# A nanobody against a DUF2795 domain-containing protein

The binder covers a mostly helical surface of its target, a DUF2795 domain-containing protein from Euryarchaeota, where charged and hydrophobic side chains lie beside stretches of loop. All structures and binding outcomes here are computed, not measured.

Target sequence: MEEQLSTPSYQVYTKGIDYPKSKQELISYVKEKNAPDAVVRVMEAMEEKQFTSATDLARAFGEAKDRLEGRR

Starting nanobody: EVQLQASGGGLVQPGGSLRLSCAASGITVSSYITSWYRQAPGKQREVVATINKRGITFYQDSVEGRFTISRDMAKNTVYLQMNSLKPEDTAVYFCNAINLGYDAADYWGQGTQVTVSS

Modelled complex:
């Protein structure tokens, strides 16, 4: 599939996070790591909850990204 | 030059309604993910409503059922209909248009104040 580049990866900006974390704590963390606005925007669209693991964050991030990009 | 002009804010009693407008120039709103954000004093900016490129809408839980985002393609304008307003909805409201790729553009409008006083 040829394309424009996809949303920048968020994972480099979440290295070192200790879980659990709230959505706002995650957003604050990645902002301090200078995450691109696109990463912050996807995180803002995630559900409000305590995130318990990197796997939990990955699922929530992907779901929010899919909604924003029109996949559902 | 891209401009997003938000308007329609004001002072309203609890239970009242307002419609915010975001008139865009320099872009076509349907080519972007468009959202309304709000920021109350001393709080972080938060997204309250989004309409994606395919016209699918989604909302923050606290406003779902009360707020409706829509767009008028002929006027190149995005709207936020706010019903059953509560004091907790008091904030400056901003419209935003973004694409999420590496070549992302991220445009913000000026804010419009919404005040819901008891």
């Amino acid at each position: 599939m040829e394309e424009q580049l996809s949303t920048p990866s968020y994972q480099v900006y979440t290295k070192g996070i200790d879980y659990p974390k709230s959505k706002q704590e995650l957003i604050s963390y990645v902002k301090e790591k200078n995450a691109p606005d696109a990463v912050v925007r996807v995180m803002e669209a995630m559900e409000e909850k305590q995130f318990t693991s990197a796997t939990d964050l990955a699922r929530a991030f992907g779901e929010a990204k899919d909604r924003l990009e029109g996949r559902r | 030059e891209v401009q997003l002009q938000a308007s329609g804010g004001g002072l309203v009693q609890p239970g009242g309604s307002l419609r915010l407008s975001c008139a865009a120039s320099g872009i076509t709103v349907s080519s972007y993910i468009t959202s309304w954000y709000r920021q109350a004093p001393g709080k972080q900016r938060e997204v309250v409503a989004t309409i994606n490129k395919r016209g699918i809408t989604f909302y923050q839980d606290s406003v779902e059922g009360r707020f409706t985002i829509s767009r008028d393609m002929a006027k190149n304008t995005v709207y936020l209909q706010m019903n059953s307003l509560k004091p907790e909805d008091t904030a400056v409201y901003f419209c935003n248009a973004i694409n999420l790729g590496y070549d992302a553009a991220d445009y913000w409008g000026q804010g419009t104040q919404v005040t819901v006083s008891s």

Numbering is sequential along each chain, with no antibody scheme. Residues belong to the binder unless marked as the target's. Each trial alters the incumbent, the best design so far, and its replacements carry forward only if the variant takes over. Replacements made together share the credit or blame.

## Trial 1: I to T at position 56, F to D at 58, Y to N at 102

Is this variant predicted to improve on the incumbent?

Result: No, it is a step backward, with no reliable pose. In the incumbent, CDR2's F58 rests against target R67 and L68, while I56 and Y102 touch little or nothing. Losing the ring at 58 may matter most.

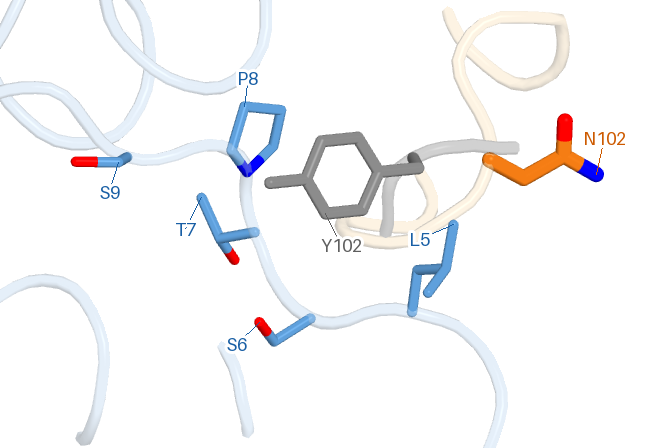
Y to N at position 102 near target L5 to S9, overlaid on the earlier pose, with old side chain gray, new orange and target blue. Each close-up shows one of several predicted models, with close polar atoms joined by dashes; the discussion ignores those that don't recur across predictions.

## Trial 2: I to Y at position 33, F to H at 58, I to Y at 98

Does the model have this variant binding more tightly or more loosely?

Result: Far more loosely, and its placement is uncertain. I33 in CDR1 and F58 originally meet target L68, and I98 in CDR3 meets target R41. Bulky tyrosines may crowd these sites, while histidine makes 58 more polar.

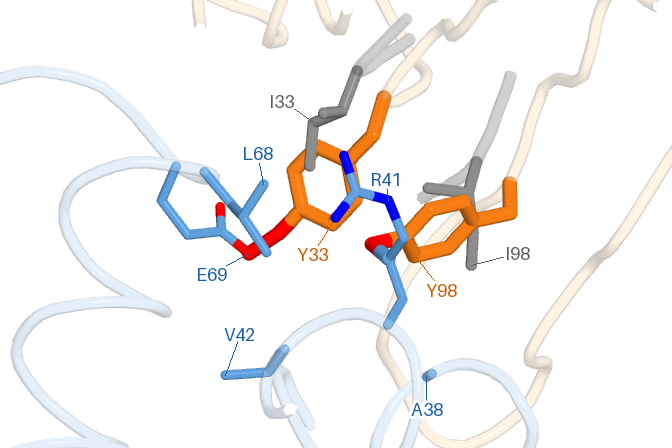
I to Y at positions 98 and 33, near target R41 and L68.

## Trial 3: N to D at position 96, L to Y at 100, Y to D at 102

Do these replacements hurt predicted binding?

Result: Yes, badly, and no dependable pose emerges. The incumbent's N96 hydrogen-bonds to target R41, and L100 nestles among target A38, V42, L68 and E69. That largely hydrophobic patch may suit tyrosine poorly, and the added acids could repel nearby target acids.

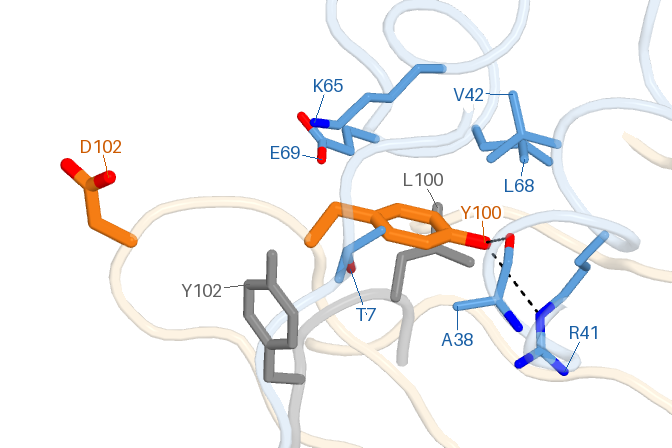
L to Y at position 100 and Y to D at 102, with target A38, V42 and L68.

## Trial 4: I to V at position 33, N to E at 96, L to N at 100

Is predicted binding worse or better?

Result: Much worse, with the pose unresolved. Valine shortens the side chain facing target L68, and asparagine puts a polar amide where leucine meets target A38 and V42. Glutamate could in principle pair with target R41, but evidently does not rescue the set.

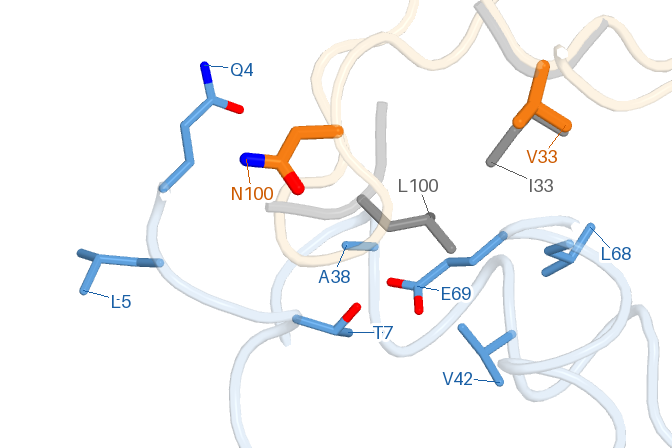
L to N at position 100 and I to V at 33, overlaid on the earlier pose near target V42 and L68.

## Trial 5: I to L at position 33, R to K at 54, I to L at 98

If the incumbent acquires these replacements, which way is binding expected to move?

Result: Upward, and this variant becomes the incumbent. L33 keeps the contact with target L68, and L98 reaches target A38 as well as R41. In CDR2, K54 still lies against target G70 and adds a hydrogen bond to its backbone.

Elsewhere, V47 meets target R41, T50 hydrogen-bonds to it, and N52 bonds to the backbone of target L68. Framework Y37 loses its bonds to target R41 and E44. These conservative replacements seem to refine the fit while preserving its chemistry.

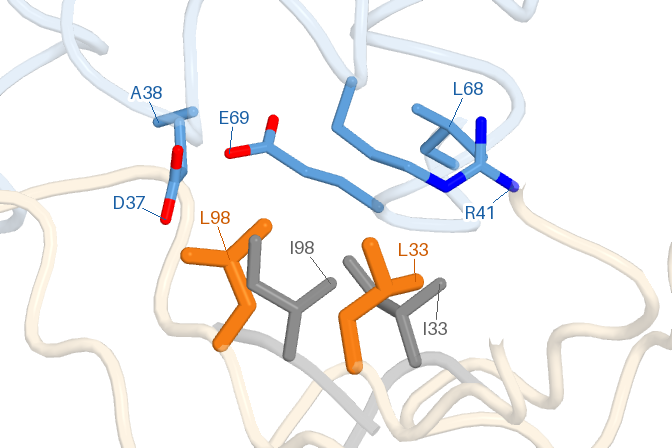
I to L at positions 98 and 33, beside target A38, R41 and L68.

## Trial 6: T to Y at position 50, N to T at 52, G to H at 101

Does the model rate this variant an improvement?

Result: No, a long step backward, without a trustworthy pose. The incumbent's T50 and N52 hydrogen-bond to target R41 and the target L68 backbone. A much larger residue at 50 and a shorter one at 52 probably cannot reproduce that geometry.

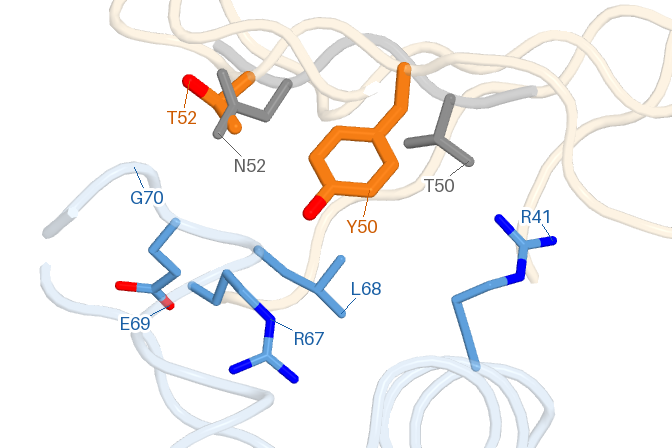
N to T at position 52 and T to Y at 50, near target R41 and L68.

## Trial 7: L to W at position 98, L to T at 100, G to P at 101

Is the predicted grip tighter or looser than the incumbent's?

Result: Much looser, and the model cannot place the binder with confidence. Both leucines normally contact target A38. Tryptophan may be too large and threonine too small and polar, while proline restricts the CDR3 backbone.

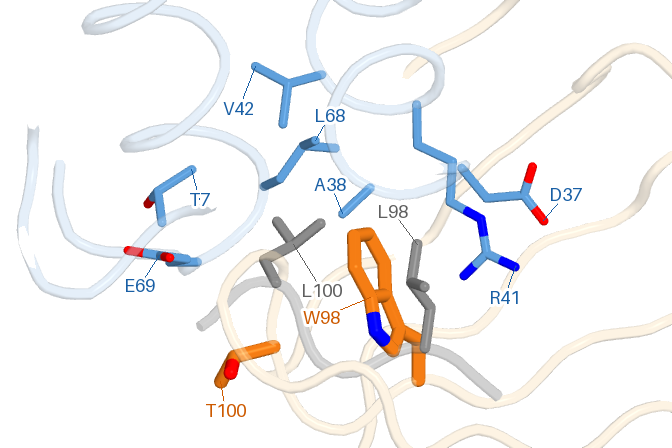
L to T at position 100 and L to W at 98, near target A38, R41 and V42.

## Trial 8: S to G at position 35, L to P at 100, G to L at 101

Does this set harm modelled binding?

Result: Yes, severely, leaving no credible pose. S35 and G101 only graze the target, so L100 is the likelier loss. Proline lacks leucine's reach toward target V42 and L68 and may reshape the loop.

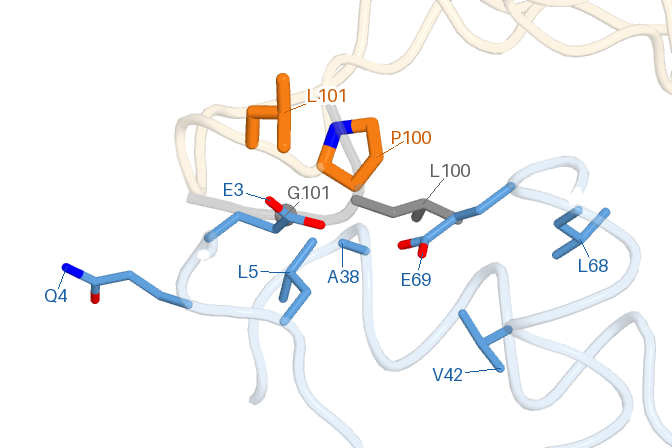
L to P at position 100 and G to L at 101, near target L5, V42 and L68.

## Trial 9: Y to I at position 102, A to P at 105, D to S at 106

Is computed binding worse or better?

Result: Far better, and this variant takes over as incumbent. D106 sits close to target D37, negative charge against negative charge. S106 hydrogen-bonds to that residue instead, plausibly turning repulsion into attraction.

I102 keeps tyrosine's contact with target L5, a natural partner for an aliphatic side chain. Position 105 has no lasting target contact either way, though proline might stiffen CDR3. Y37 regains its bond to target E44, while L98 leaves target R41.

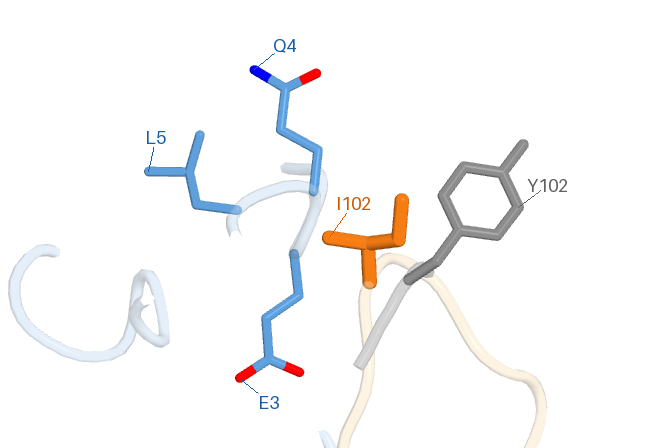
Y to I at position 102, beside target E3, Q4 and L5.

## Trial 10: I to R at position 56, N to I at 99, G to S at 101

Which way would these replacements move predicted binding?

Result: Probably nowhere, so the incumbent stays. R56 hydrogen-bonds to the backbone of target R72 and I102 gains target S9 and P36, but K54 loses its bond to target G70. I99 and S101 merely brush target A38. Gains and losses may cancel.

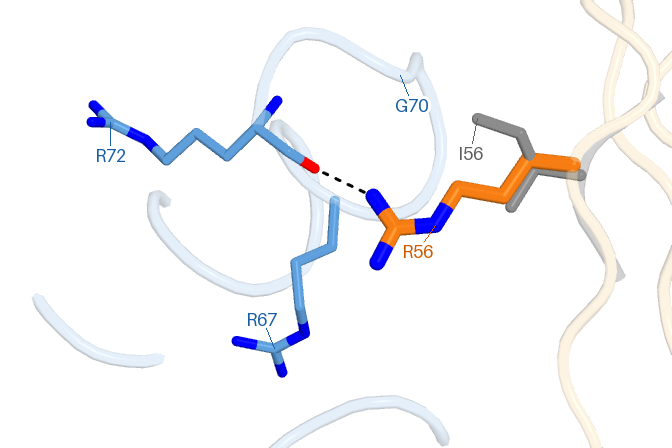
I to R at position 56, near target R67, G70 and R72.

## Trial 11: L to R at position 98, L to I at 100, D to N at 103

Is this variant expected to outdo the incumbent?

Result: No, it falls far behind and has no reliable pose. L98 now lies against target D37 and A38, where arginine could pair with the acid but also brings its charge near target R41. Isoleucine's earlier branch may fit poorly at 100. D103 has no steady contact to lose.

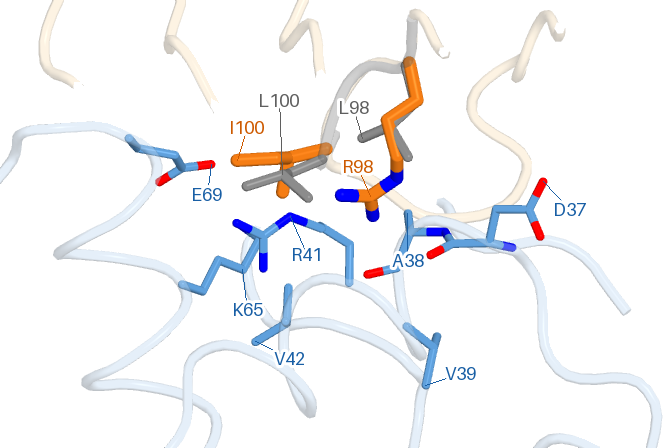
L to I at position 100 and L to R at 98, overlaid on the earlier pose near target D37, R41 and V42.

## Trial 12: L to F at position 100, I to W at 102, D to S at 103

Is this variant modelled as binding more tightly or more loosely?

Result: Far more loosely. F100 keeps leucine's partners and adds target S6, T7 and E69. W102 trades target L5 for P8, which S103 skims, and L98 shifts from target D37 to R41. The contacts alone do not explain the drop, though the larger rings may displace CDR3.

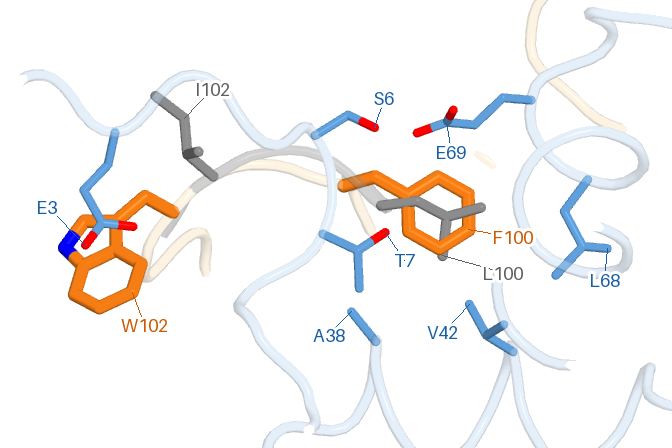
L to F at position 100 and I to W at 102, with target T7, V42 and L68.

## Trial 13: K to T at position 54, L to Y at 100, G to R at 101

Do these replacements weaken predicted binding?

Result: Yes, greatly. The shorter T54 loses target G70. Y100 leaves the patch of target A38, V42 and L68 and, like R101, only grazes target S6. Framework W108 also loses its hydrogen bond to target D37. Giving up these anchors probably accounts for the fall.

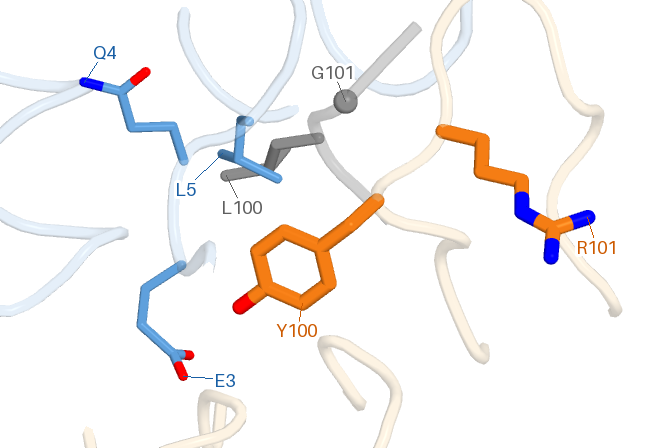
L to Y at position 100 and G to R at 101 near target E3, Q4 and L5, with the old binder overlaid on the new pose.

## Trial 14: L to V at position 33, L to K at 98, L to F at 100

Does predicted binding get worse or better?

Result: Much worse, although K98 forms a salt bridge with target D37 and F100 spreads to target R41, K65 and E69. V33 scarcely reaches target L68, Y37 and V47 lose contacts with target E44, and N52 switches from the target L68 backbone to target R67's. The new contacts apparently cannot repay those disturbed.

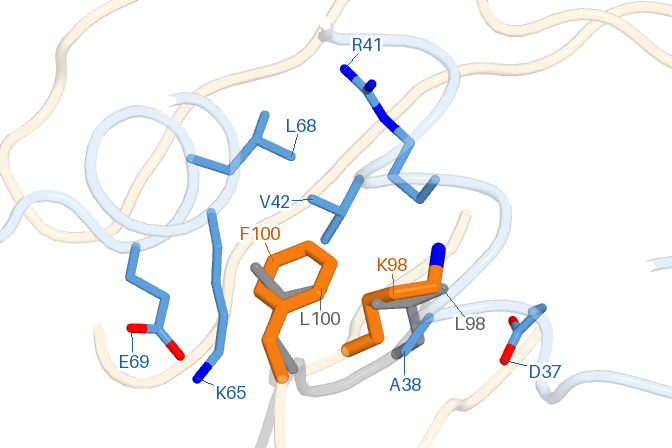
L to F at position 100 and L to K at 98, with target D37, R41 and L68.

## Trial 15: F to L at position 58, L to D at 98, G to A at 101

Where would this set take the incumbent's computed binding?

Result: Sharply downward, with the pose in doubt. Aspartate at 98 would put a negative charge beside target D37, and leucine offers target R67 and L68 less surface than the ring of F58. Either could contribute.

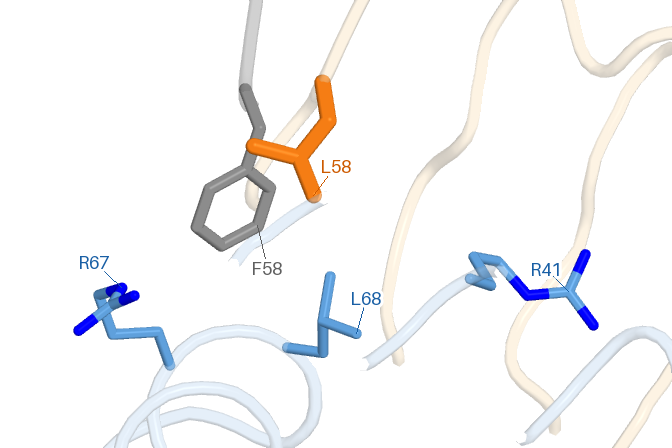
F to L at position 58, near target R41, R67 and L68.

## Trial 16: I to L at position 56, L to F at 100, I to L at 102

Is this variant a predicted improvement?

Result: No, a step backward. Position 56 still only brushes target G70. F100 adds target L5 and E69, but L102 touches target L5 just lightly where isoleucine sits firmly. Side-chain shape may therefore matter even when hydrophobicity is kept.

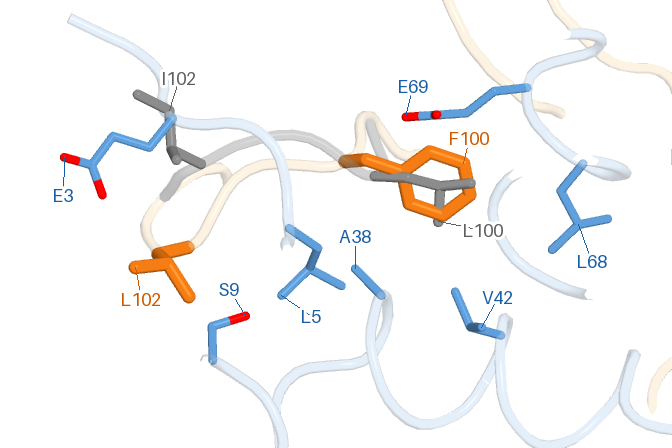
L to F at position 100 and I to L at 102, with target L5, V42 and L68.

## Trial 17: L to Y at position 98, L to F at 100, I to D at 102

Is binding expected to be tighter or looser?

Result: Far looser, with no convincing pose. Two rings replace the leucines around target A38, perhaps crowding it, and aspartate is a poor substitute for isoleucine against hydrophobic target L5.

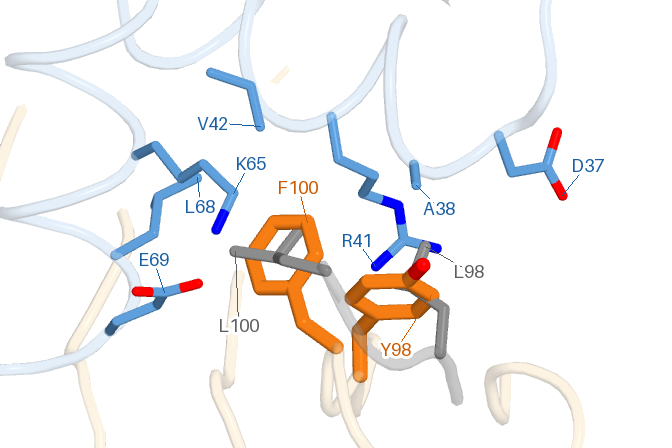
L to F at position 100 and L to Y at 98, near target A38, V42 and L68.

## What the target wants from a binder

The overall best design comes from trial 9 and includes the replacements of trial 5. Its predicted binding is far better than the starting nanobody's, and its modelled interface is moderately confident.

Final sequence: EVQLQASGGGLVQPGGSLRLSCAASGITVSSYLTSWYRQAPGKQREVVATINKKGITFYQDSVEGRFTISRDMAKNTVYLQMNSLKPEDTAVYFCNALNLGIDAPSYWGQGTQVTVSS

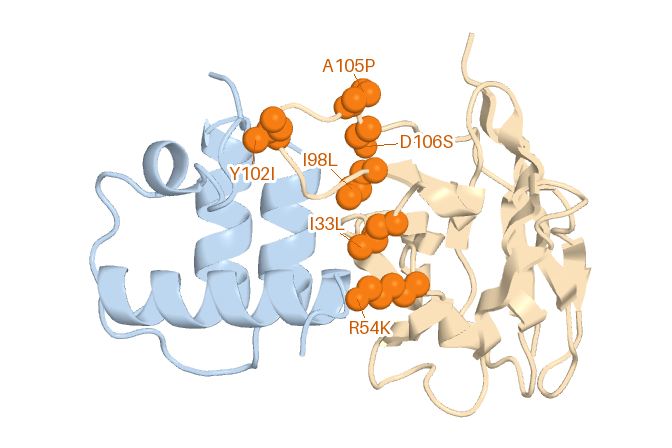
The final complex, with the target pale blue, the binder pale orange and side chains that differ from the start as orange spheres.

The predictions favor medium-sized aliphatic side chains at the hydrophobic contacts: L100 against target A38, V42 and L68, L33 against target L68, L98 against target D37 and A38, and I102 against target L5. They also favor keeping the ring of F58 over target R67 and L68.

Around these, they favor well-placed hydrogen bonds: S106 and W108 to target D37, T50 to target R41, Y37 to target E44, and N52 and K54 to the backbone of target L68 and G70.

The predictions argue against acids facing target D37, aromatic or charged residues at 98, and shrinking the side chain at 33. Every variant that gives up L100 or F58 fares worse, though none tests either change alone. An extra contact or salt bridge is no assurance of better predicted binding when existing contacts shift to make room for it.